# A nanobody at the loops and helix ends of a DoxX family membrane protein

Near the C-terminus of the target, a DoxX family membrane protein, an aspartate sat in a loop beside a tryptophan, placing a negative charge next to a large aromatic ring. The starting nanobody (VHH), 124 residues long, faced this pair and a neighboring loop containing proline and methionine. All structures and outcomes described here were computed, and none was measured in an experiment.

Target sequence: MNENIGHLVALIYGVPFIWIGVKHFIDPEWFEPIVPEILGSARFWVYASGAFEILLGIGIIHPMYRSEAALGMALMLIALYWANLNMWINDIPIGGNTFSNRAHVLRGIIQAALIGAALWIGDWIPSRR

Starting nanobody: QVQLVESGGGLVQPGGSLRLSCAASGFTFSLKWMAWFRQAPGKEREGVSWLRINEGYTTYVDSVKDRFTISRHNANNTVYLQMNMLKPEDTAIYYCAAKKSPLSLLGAEDFDYWGQGTQVTVSS

The predicted pose of the binder on its target:
Amino acid sequence: MNENIGHLVALIYGVPFIWIGVKHFIDPEWFEPIVPEILGSARFWVYASGAFEILLGIGIIHPMYRSEAALGMALMLIALYWANLNMWINDIPIGGNTFSNRAHVLRGIIQAALIGAALWIGDWIPSRR
Amino acid sequence: QVQLVESGGGLVQPGGSLRLSCAASGFTFSLKWMAWFRQAPGKEREGVSWLRINEGYTTYVDSVKDRFTISRHNANNTVYLQMNMLKPEDTAIYYCAAKKSPLSLLGAEDFDYWGQGTQVTVSS
């Protein structure tokens, strides 16, 4: 694998997660409705997930910590899919809109792709050289 | 299995240079980190330099920064340690090591494969 391509892919992957994490602190109310009620304080979980997204995004960009951060990102994406399922099952609106079953299925496919991409970026998947 | 064979050690005067080589063979596609460790007589084995195979990231113990350079030749599965401005305290047996885990735990206990070692002696 070309080292420069690996760094570029890591940047393309990590920067959006840093931005989304920052948005959790700028506008937490936008994210709060999708937090499952059983977890309690939605505001706490929005802030906590935002902090994790920022830290893990930065870690993915750094070559030394990339593998640890990528593993953490994959685990976080699995855990966050619970919020996505809650939105689907309960038809929770985001920004005043609800989403079709096809949109939620696409979201799940994209989530699986993001998990796989994280593991690939972090060098957890065996590759030929 | 992976086999590591070091070469390039020897006797050198202070201020001199040596280039160590580590030839890796076997299932080398599984390796994620390669490193050089050293052990002076009566002392604990210490890490010297580390190379992350895929990303090309390198790091060094403070005592050898700006004097030692770790590098890799992709075609030969060979890792080098260029040692410049050698000092008597660099005298040690130098070991090549490799690990399959991509995690950044870089102590001697974290490496899976080891070479036989090559003696470097810097005489004052």

Residues are numbered sequentially along each chain, without an antibody numbering scheme. In the starting model, the binder's Lys32 in CDR1 and Arg52 in CDR2 formed salt bridges with that aspartate, Asp123. Binder Tyr57 lay against target Pro63 and Met64, while CDR3 reached target Ser67, Glu68 and Trp124. Every swap was made in the binder, and each variant was compared with the baseline, meaning the best design up to that point.

## Around the target's Asp123 and Trp124

K32Y+E55V came out far behind in the prediction. Binder Lys32 had held target Asp123 through both its salt bridge and a hydrogen bond to the backbone, while binder Glu55 had sat close to the same negative charge. The variant could not be placed reliably on the target, so its new contacts were unknown. Losing the lysine's charge may have outweighed any relief of repulsion, but this pair could not separate the effects.

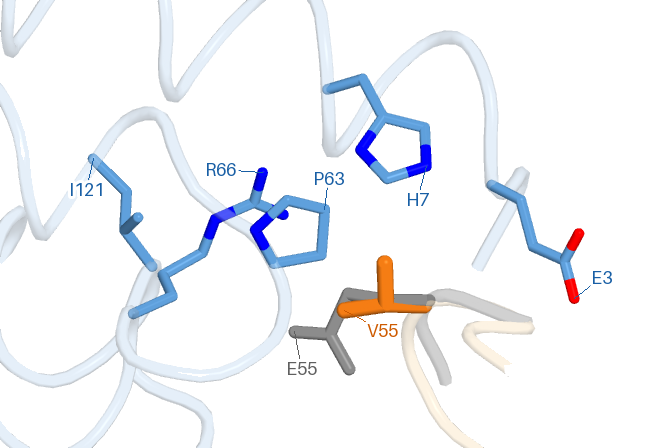
E55V laid onto the earlier pose near target Glu3, His7, Pro63 and Arg66, with the old side chain gray, the new one orange and target residues blue. Only one of the repeated predictions is pictured each time, with dashes for its possible hydrogen bonds; some don't hold up in repeat predictions, and the text doesn't count them.

Y57D+L103G was strongly disfavored by the calculation. Binder Tyr57 had covered target Pro63 and Met64, and Leu103 in CDR3 had rested against target Glu68 and Trp124. No dependable binding arrangement emerged afterward. Aspartate is a poor partner for a nonpolar patch and glycine has no side chain to lay against a ring, so either swap could have been responsible.

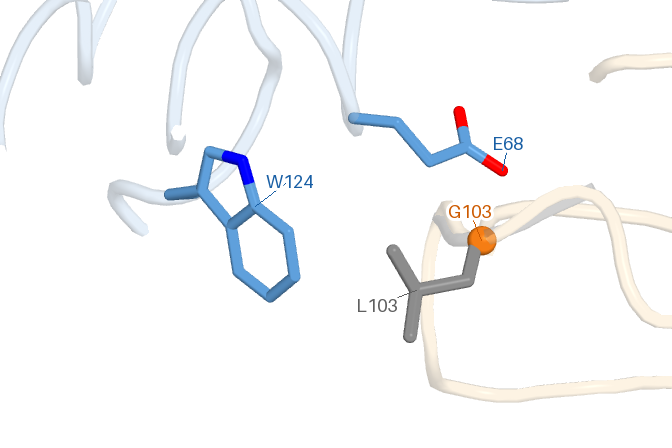
L103G overlaid on the earlier pose, beside target Glu68 and Trp124.

With I53T+P102N, the modelled interface improved. In CDR2, Ile53 had simply leaned on target Arg129, whereas Thr53 hydrogen-bonded to it. In CDR3, Pro102 had touched target Ser67, Asp123 and Trp124. Asn102 stayed against Ser67 and Trp124 and added hydrogen bonds to Ser67 and to the target backbone at Gly122 and Asp123.

Nearby, the backbones of binder Asn54 and Glu55 bonded to those of target Met1 and Glu3, and binder Leu106 met target Met64. Asn54 gave up its hydrogen bonds to Asp123 and Arg129, and Glu55 no longer sat close to Asp123. Both swaps offered polar partners to polar target groups, a plausible source of the gain, and both entered the baseline.

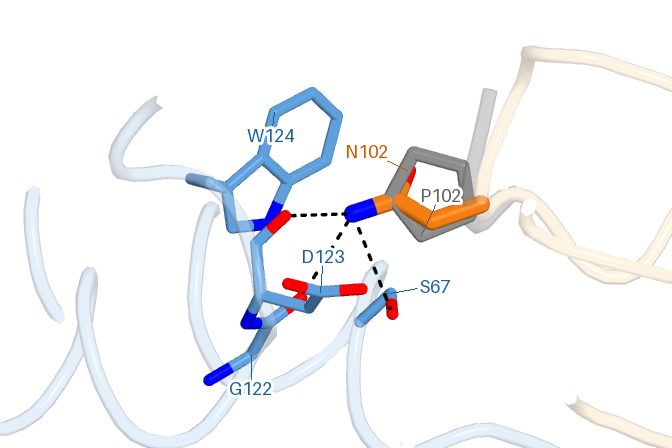
P102N among target Ser67, Gly122, Asp123 and Trp124.

N54M+D110A came out ahead in the prediction and was carried forward. Binder Asn54 had a backbone hydrogen bond with target Met1 and touched Asp123; Met54 lay against both without that bond. Position 110 in CDR3 made no lasting contact as either aspartate or alanine. Flexible methionine may have fitted the surface better, although an indirect benefit from removing the charge at 110 was also possible.

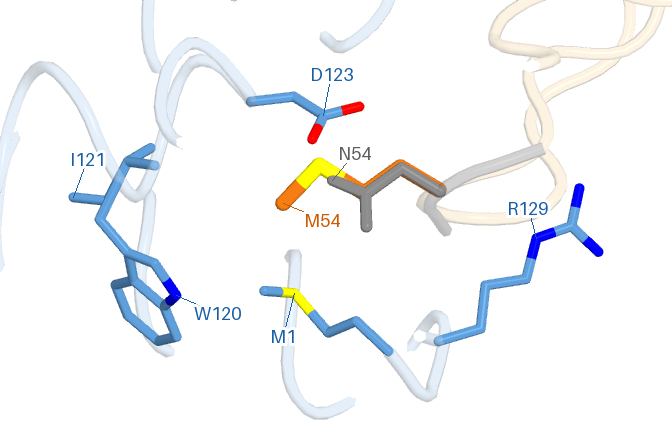
N54M with target Met1, Trp120, Ile121, Asp123 and Arg129.

N102D was predicted to be severely damaging. Binder Asn102 had bonded to target Ser67 and the backbone of Gly122 and Asp123, but with aspartate the nanobody found no convincing position. The two side chains are almost the same shape, yet aspartate cannot donate hydrogen bonds and brings a negative charge next to target Asp123. Since the original proline also lacked a donor and still allowed docking, the charge was the likelier cause.

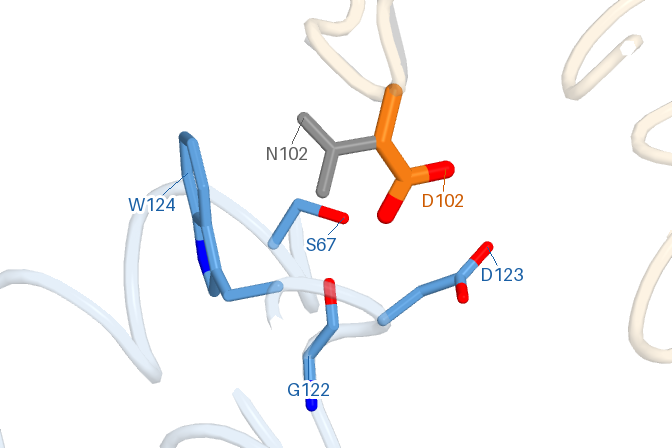
N102D superimposed on the earlier pose, with target Ser67, Gly122, Asp123 and Trp124.

## The target's stretch from His62 to Glu68

The modelled interface deteriorated sharply with G56S+S104I. Binder Gly56 had only grazed target Glu3, while Ser104 in CDR3 had nestled against target Met64 and Tyr65 and bonded to Glu68 through both backbone and side chain. The variant's placement was too uncertain to read contacts from. Isoleucine removed a hydroxyl suited to the glutamate, and serine may have restricted a turn that relied on glycine, but neither swap was tested alone.

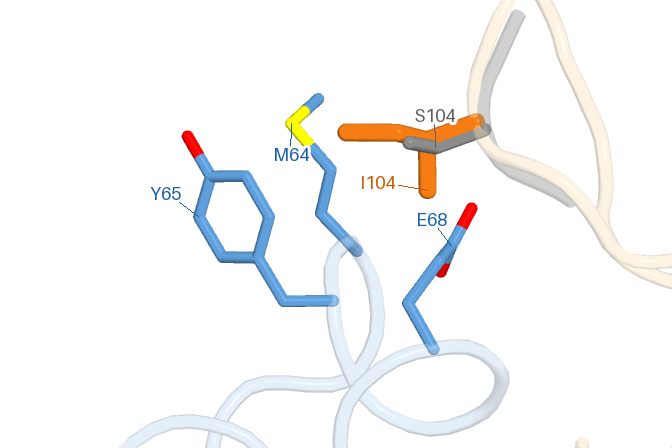
S104I beside target Met64, Tyr65 and Glu68.

L31Y+Y57F fell behind the baseline in the prediction. Leu31 in CDR1 had brushed target Arg129, and Tyr31 found no consistent partner. Binder Phe57 covered target Pro63 and Met64 just as the tyrosine had. These small contact changes did not explain the decline.

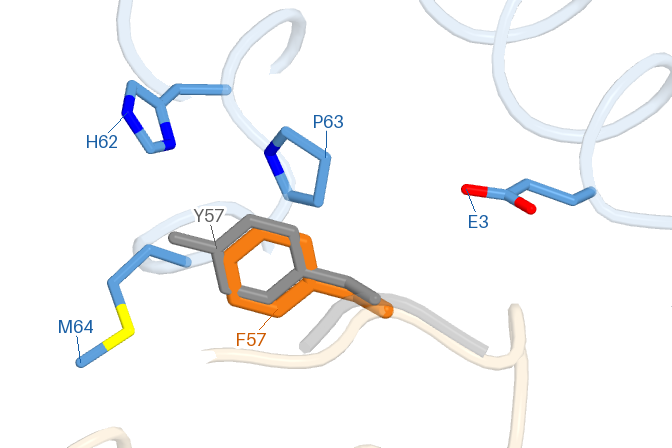
Y57F with target Glu3, His62, Pro63 and Met64.

For Y57M+N102V, predicted binding was much weaker, and no trustworthy complex was obtained. The binder lost the aromatic ring that had lain over target Pro63 and Met64, along with the amide that had bonded to Ser67, Gly122 and Asp123. Branched, nonpolar valine may have fitted that polar spot badly, but its share of the damage could not be told from methionine's.

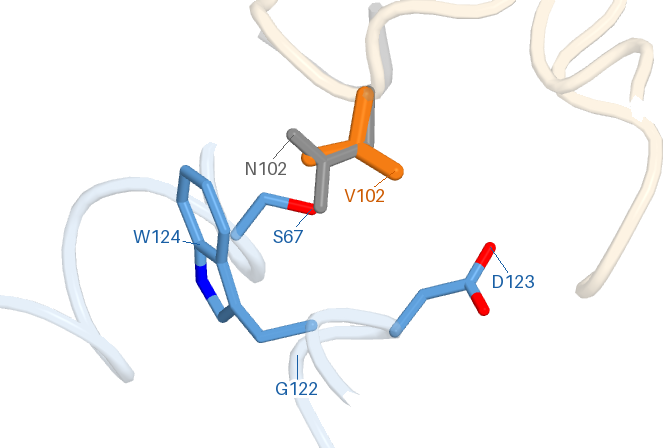
N102V placed on the earlier pose, near target Ser67, Gly122, Asp123 and Trp124.

R52K was favored by the calculation and joined the baseline. By this stage, binder Arg52 had been hydrogen-bonding only to target Ser67. Lys52 kept that bond and also reached the target backbone at Pro63 and Met64, suggesting that its compact charged tip fitted among the carbonyls better than arginine's broad, flat one.

CDR1 engaged more closely too: the Phe29 backbone bonded to target Arg129, and Lys32 touched Arg129 and regained its bond to the Asp123 backbone. In exchange, the binder lost a salt bridge from Glu55 to target Arg66, the Asn102 backbone bond to Ser67 and the Leu106 contact with Met64.

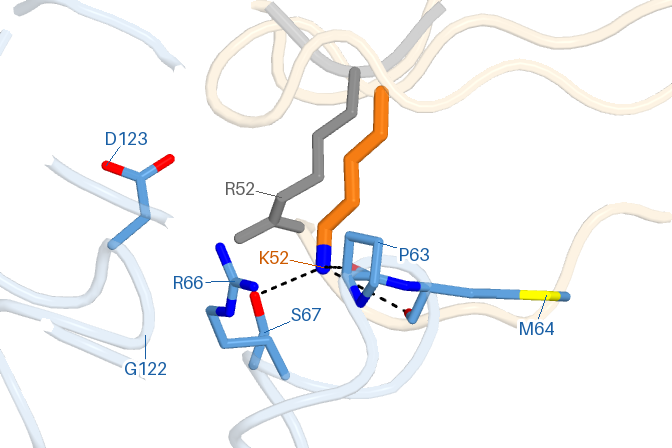
R52K among target Pro63, Met64, Arg66, Ser67, Gly122 and Asp123.

## The binder's loops and the two ends of the target chain

K32Y, now on its own, was heavily disfavored by the calculation. Binder Lys32 had bonded to the backbone of target Asp123 and lain against Asp123 and Arg129, despite sharing the arginine's positive charge. With tyrosine, the model could not settle on a docked arrangement. A slender, positive side chain apparently suited the aspartate's loop far better than a bulky neutral ring. This swap might therefore have been enough to account for the K32Y+E55V result.

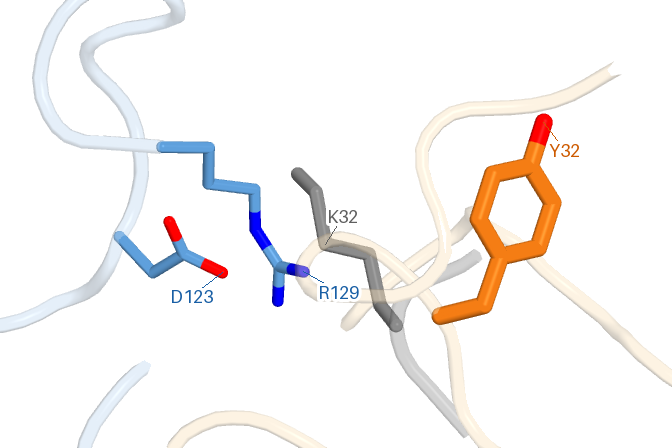
K32Y laid over the earlier pose, with target Asp123 and Arg129.

Y57F alone was predicted to be tolerated, finishing about level, and the baseline kept its tyrosine. Either ring rested on target His62, Pro63 and Met64, so the hydroxyl seemed to add little. That pointed to L31Y as the likelier liability in L31Y+Y57F, although the baseline had since acquired Lys52.

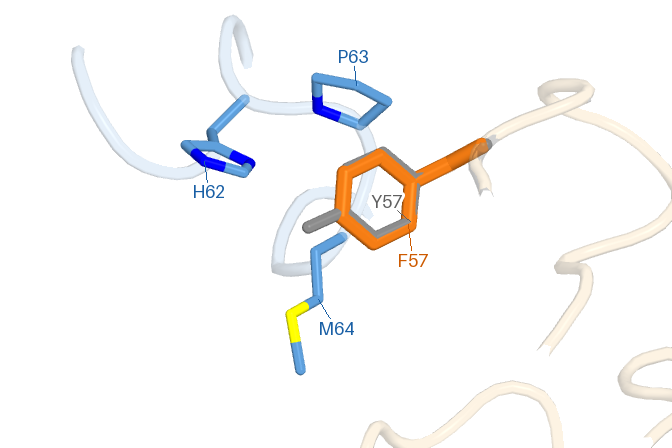
Y57F against target His62, Pro63 and Met64.

L31I+G56P ended up far behind in the prediction. Binder Ile31 preserved leucine's backbone hydrogen bond to target Arg129, and Pro56 pressed against target Glu3 and His7, where glycine had scarcely reached Glu3. Binder Glu55 recovered its salt bridge with target Arg66 but lost its backbone bond to His7, and Lys52 lost its bonds to target Met64 and Ser67. Rigid proline may have reshaped CDR2 at the expense of those hydrogen bonds, though a contribution from L31I was not excluded.

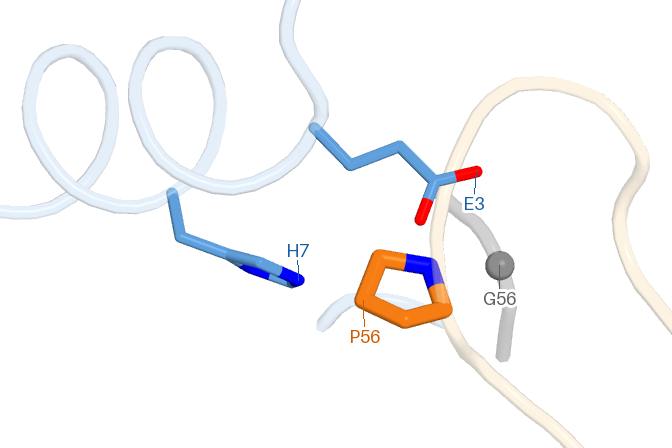
G56P next to target Glu3 and His7.

With E55Y, the modelled interface deteriorated greatly. Binder Glu55 had lain against target His7 and Pro63, with a backbone hydrogen bond to His7. Tyr55 instead contacted target Gly6, His7 and Arg66 and bonded to the backbone of Ile121. Meanwhile, CDR1 lost the bonds from Phe29 and Leu31 to target Arg129 and from Lys32 to Asp123. Accommodating the ring may have shifted the whole nanobody, gaining local contacts while loosening another loop.

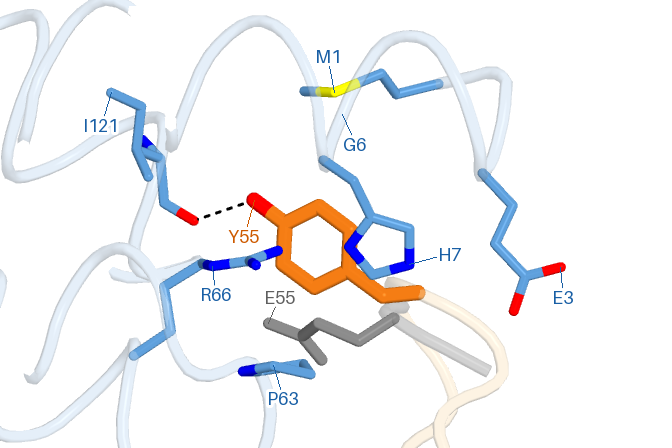
E55Y with target Gly6, His7, Pro63, Arg66 and Ile121.

M54S+N102P gave weaker predicted binding. Binder Met54 had spanned target Asp123, Arg128 and Arg129, whereas the short serine only skimmed Glu3, Asp123 and Arg128. The restored Pro102 still touched target Ser67 and Trp124 but made none of asparagine's hydrogen bonds. Binder Glu55 gained the Arg66 salt bridge, while Lys32 lost its Asp123 backbone bond and Arg129 contact, and Lys52 its bond to Met64. Both swaps thinned the interface, so both plausibly contributed.

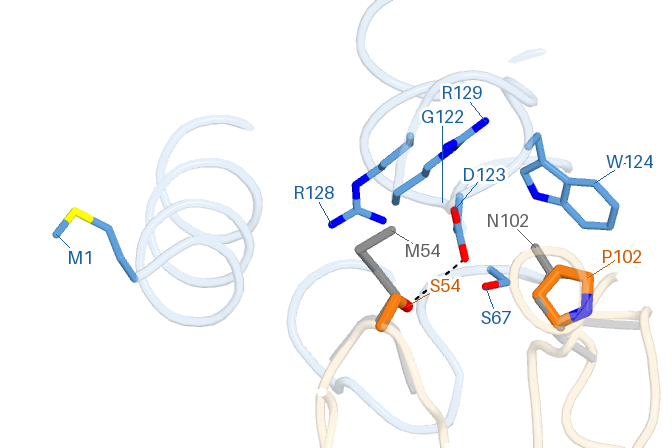
M54S+N102P with target Ser67, Gly122, Asp123, Trp124, Arg128 and Arg129.

The calculation disfavored E55Q. Binder Gln55 retained the backbone bond to target His7 and the contact with Pro63, but no longer lay against His7, and the same CDR1 hydrogen bonds disappeared as with tyrosine. Because glutamine is close to glutamate in size, bulk alone could not explain both results. The negative charge may have helped orient the binder, although Glu55 had no salt bridge in this baseline and the contacts left the mechanism open.

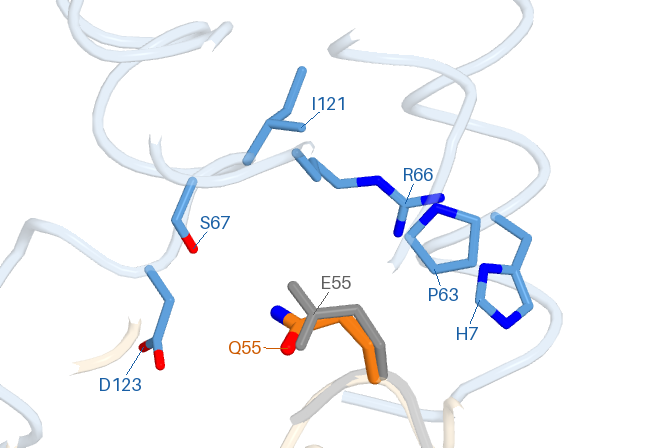
E55Q near target His7, Pro63, Arg66, Ser67, Ile121 and Asp123.

## The interface as a whole

The best design carried R52K+I53T+N54M+P102N+D110A and came out far ahead of the starting nanobody in the prediction. Its interface was modelled with confidence and involved all three CDRs, along with a salt bridge from framework Arg72 to target Glu3.

Final nanobody: QVQLVESGGGLVQPGGSLRLSCAASGFTFSLKWMAWFRQAPGKEREGVSWLKTMEGYTTYVDSVKDRFTISRHNANNTVYLQMNMLKPEDTAIYYCAAKKSNLSLLGAEAFDYWGQGTQVTVSS

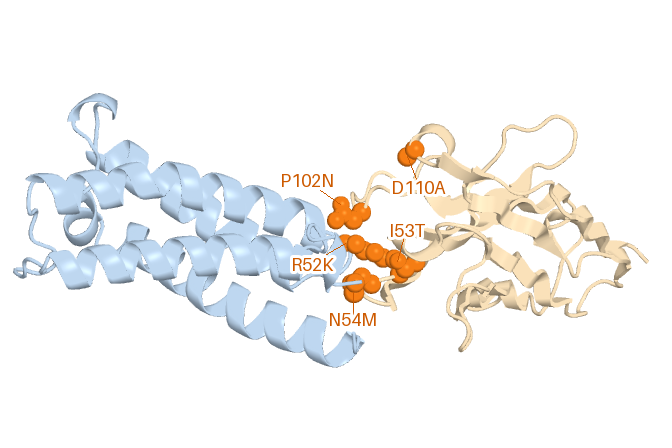
The whole final complex, with the target pale blue, the binder pale orange and the side chains that differ from the start as orange spheres.

Against this target, the predictions favored hydrogen-bond donors directed at loop backbones: binder Lys32 and Asn102 at the target's Asp123 loop, and Lys52 at Pro63 and Met64. An aromatic ring at binder position 57, tyrosine or phenylalanine, suited the patch from His62 to Met64, and glutamate was preferred at 55. With less certainty, since they were changed only in pairs, the favored choices also included a small hydroxyl side chain at 53 for target Arg129 and at 104 for Glu68, a long flexible one at 54, leucine at 103 against Trp124, and glycine at 56.

The predictions argued against a negative charge at binder position 102, tyrosine at 32 or 55, and probably proline at 56. They also disfavored variants that gained contacts in one spot while giving up the hydrogen bonds of CDR1 or Lys52.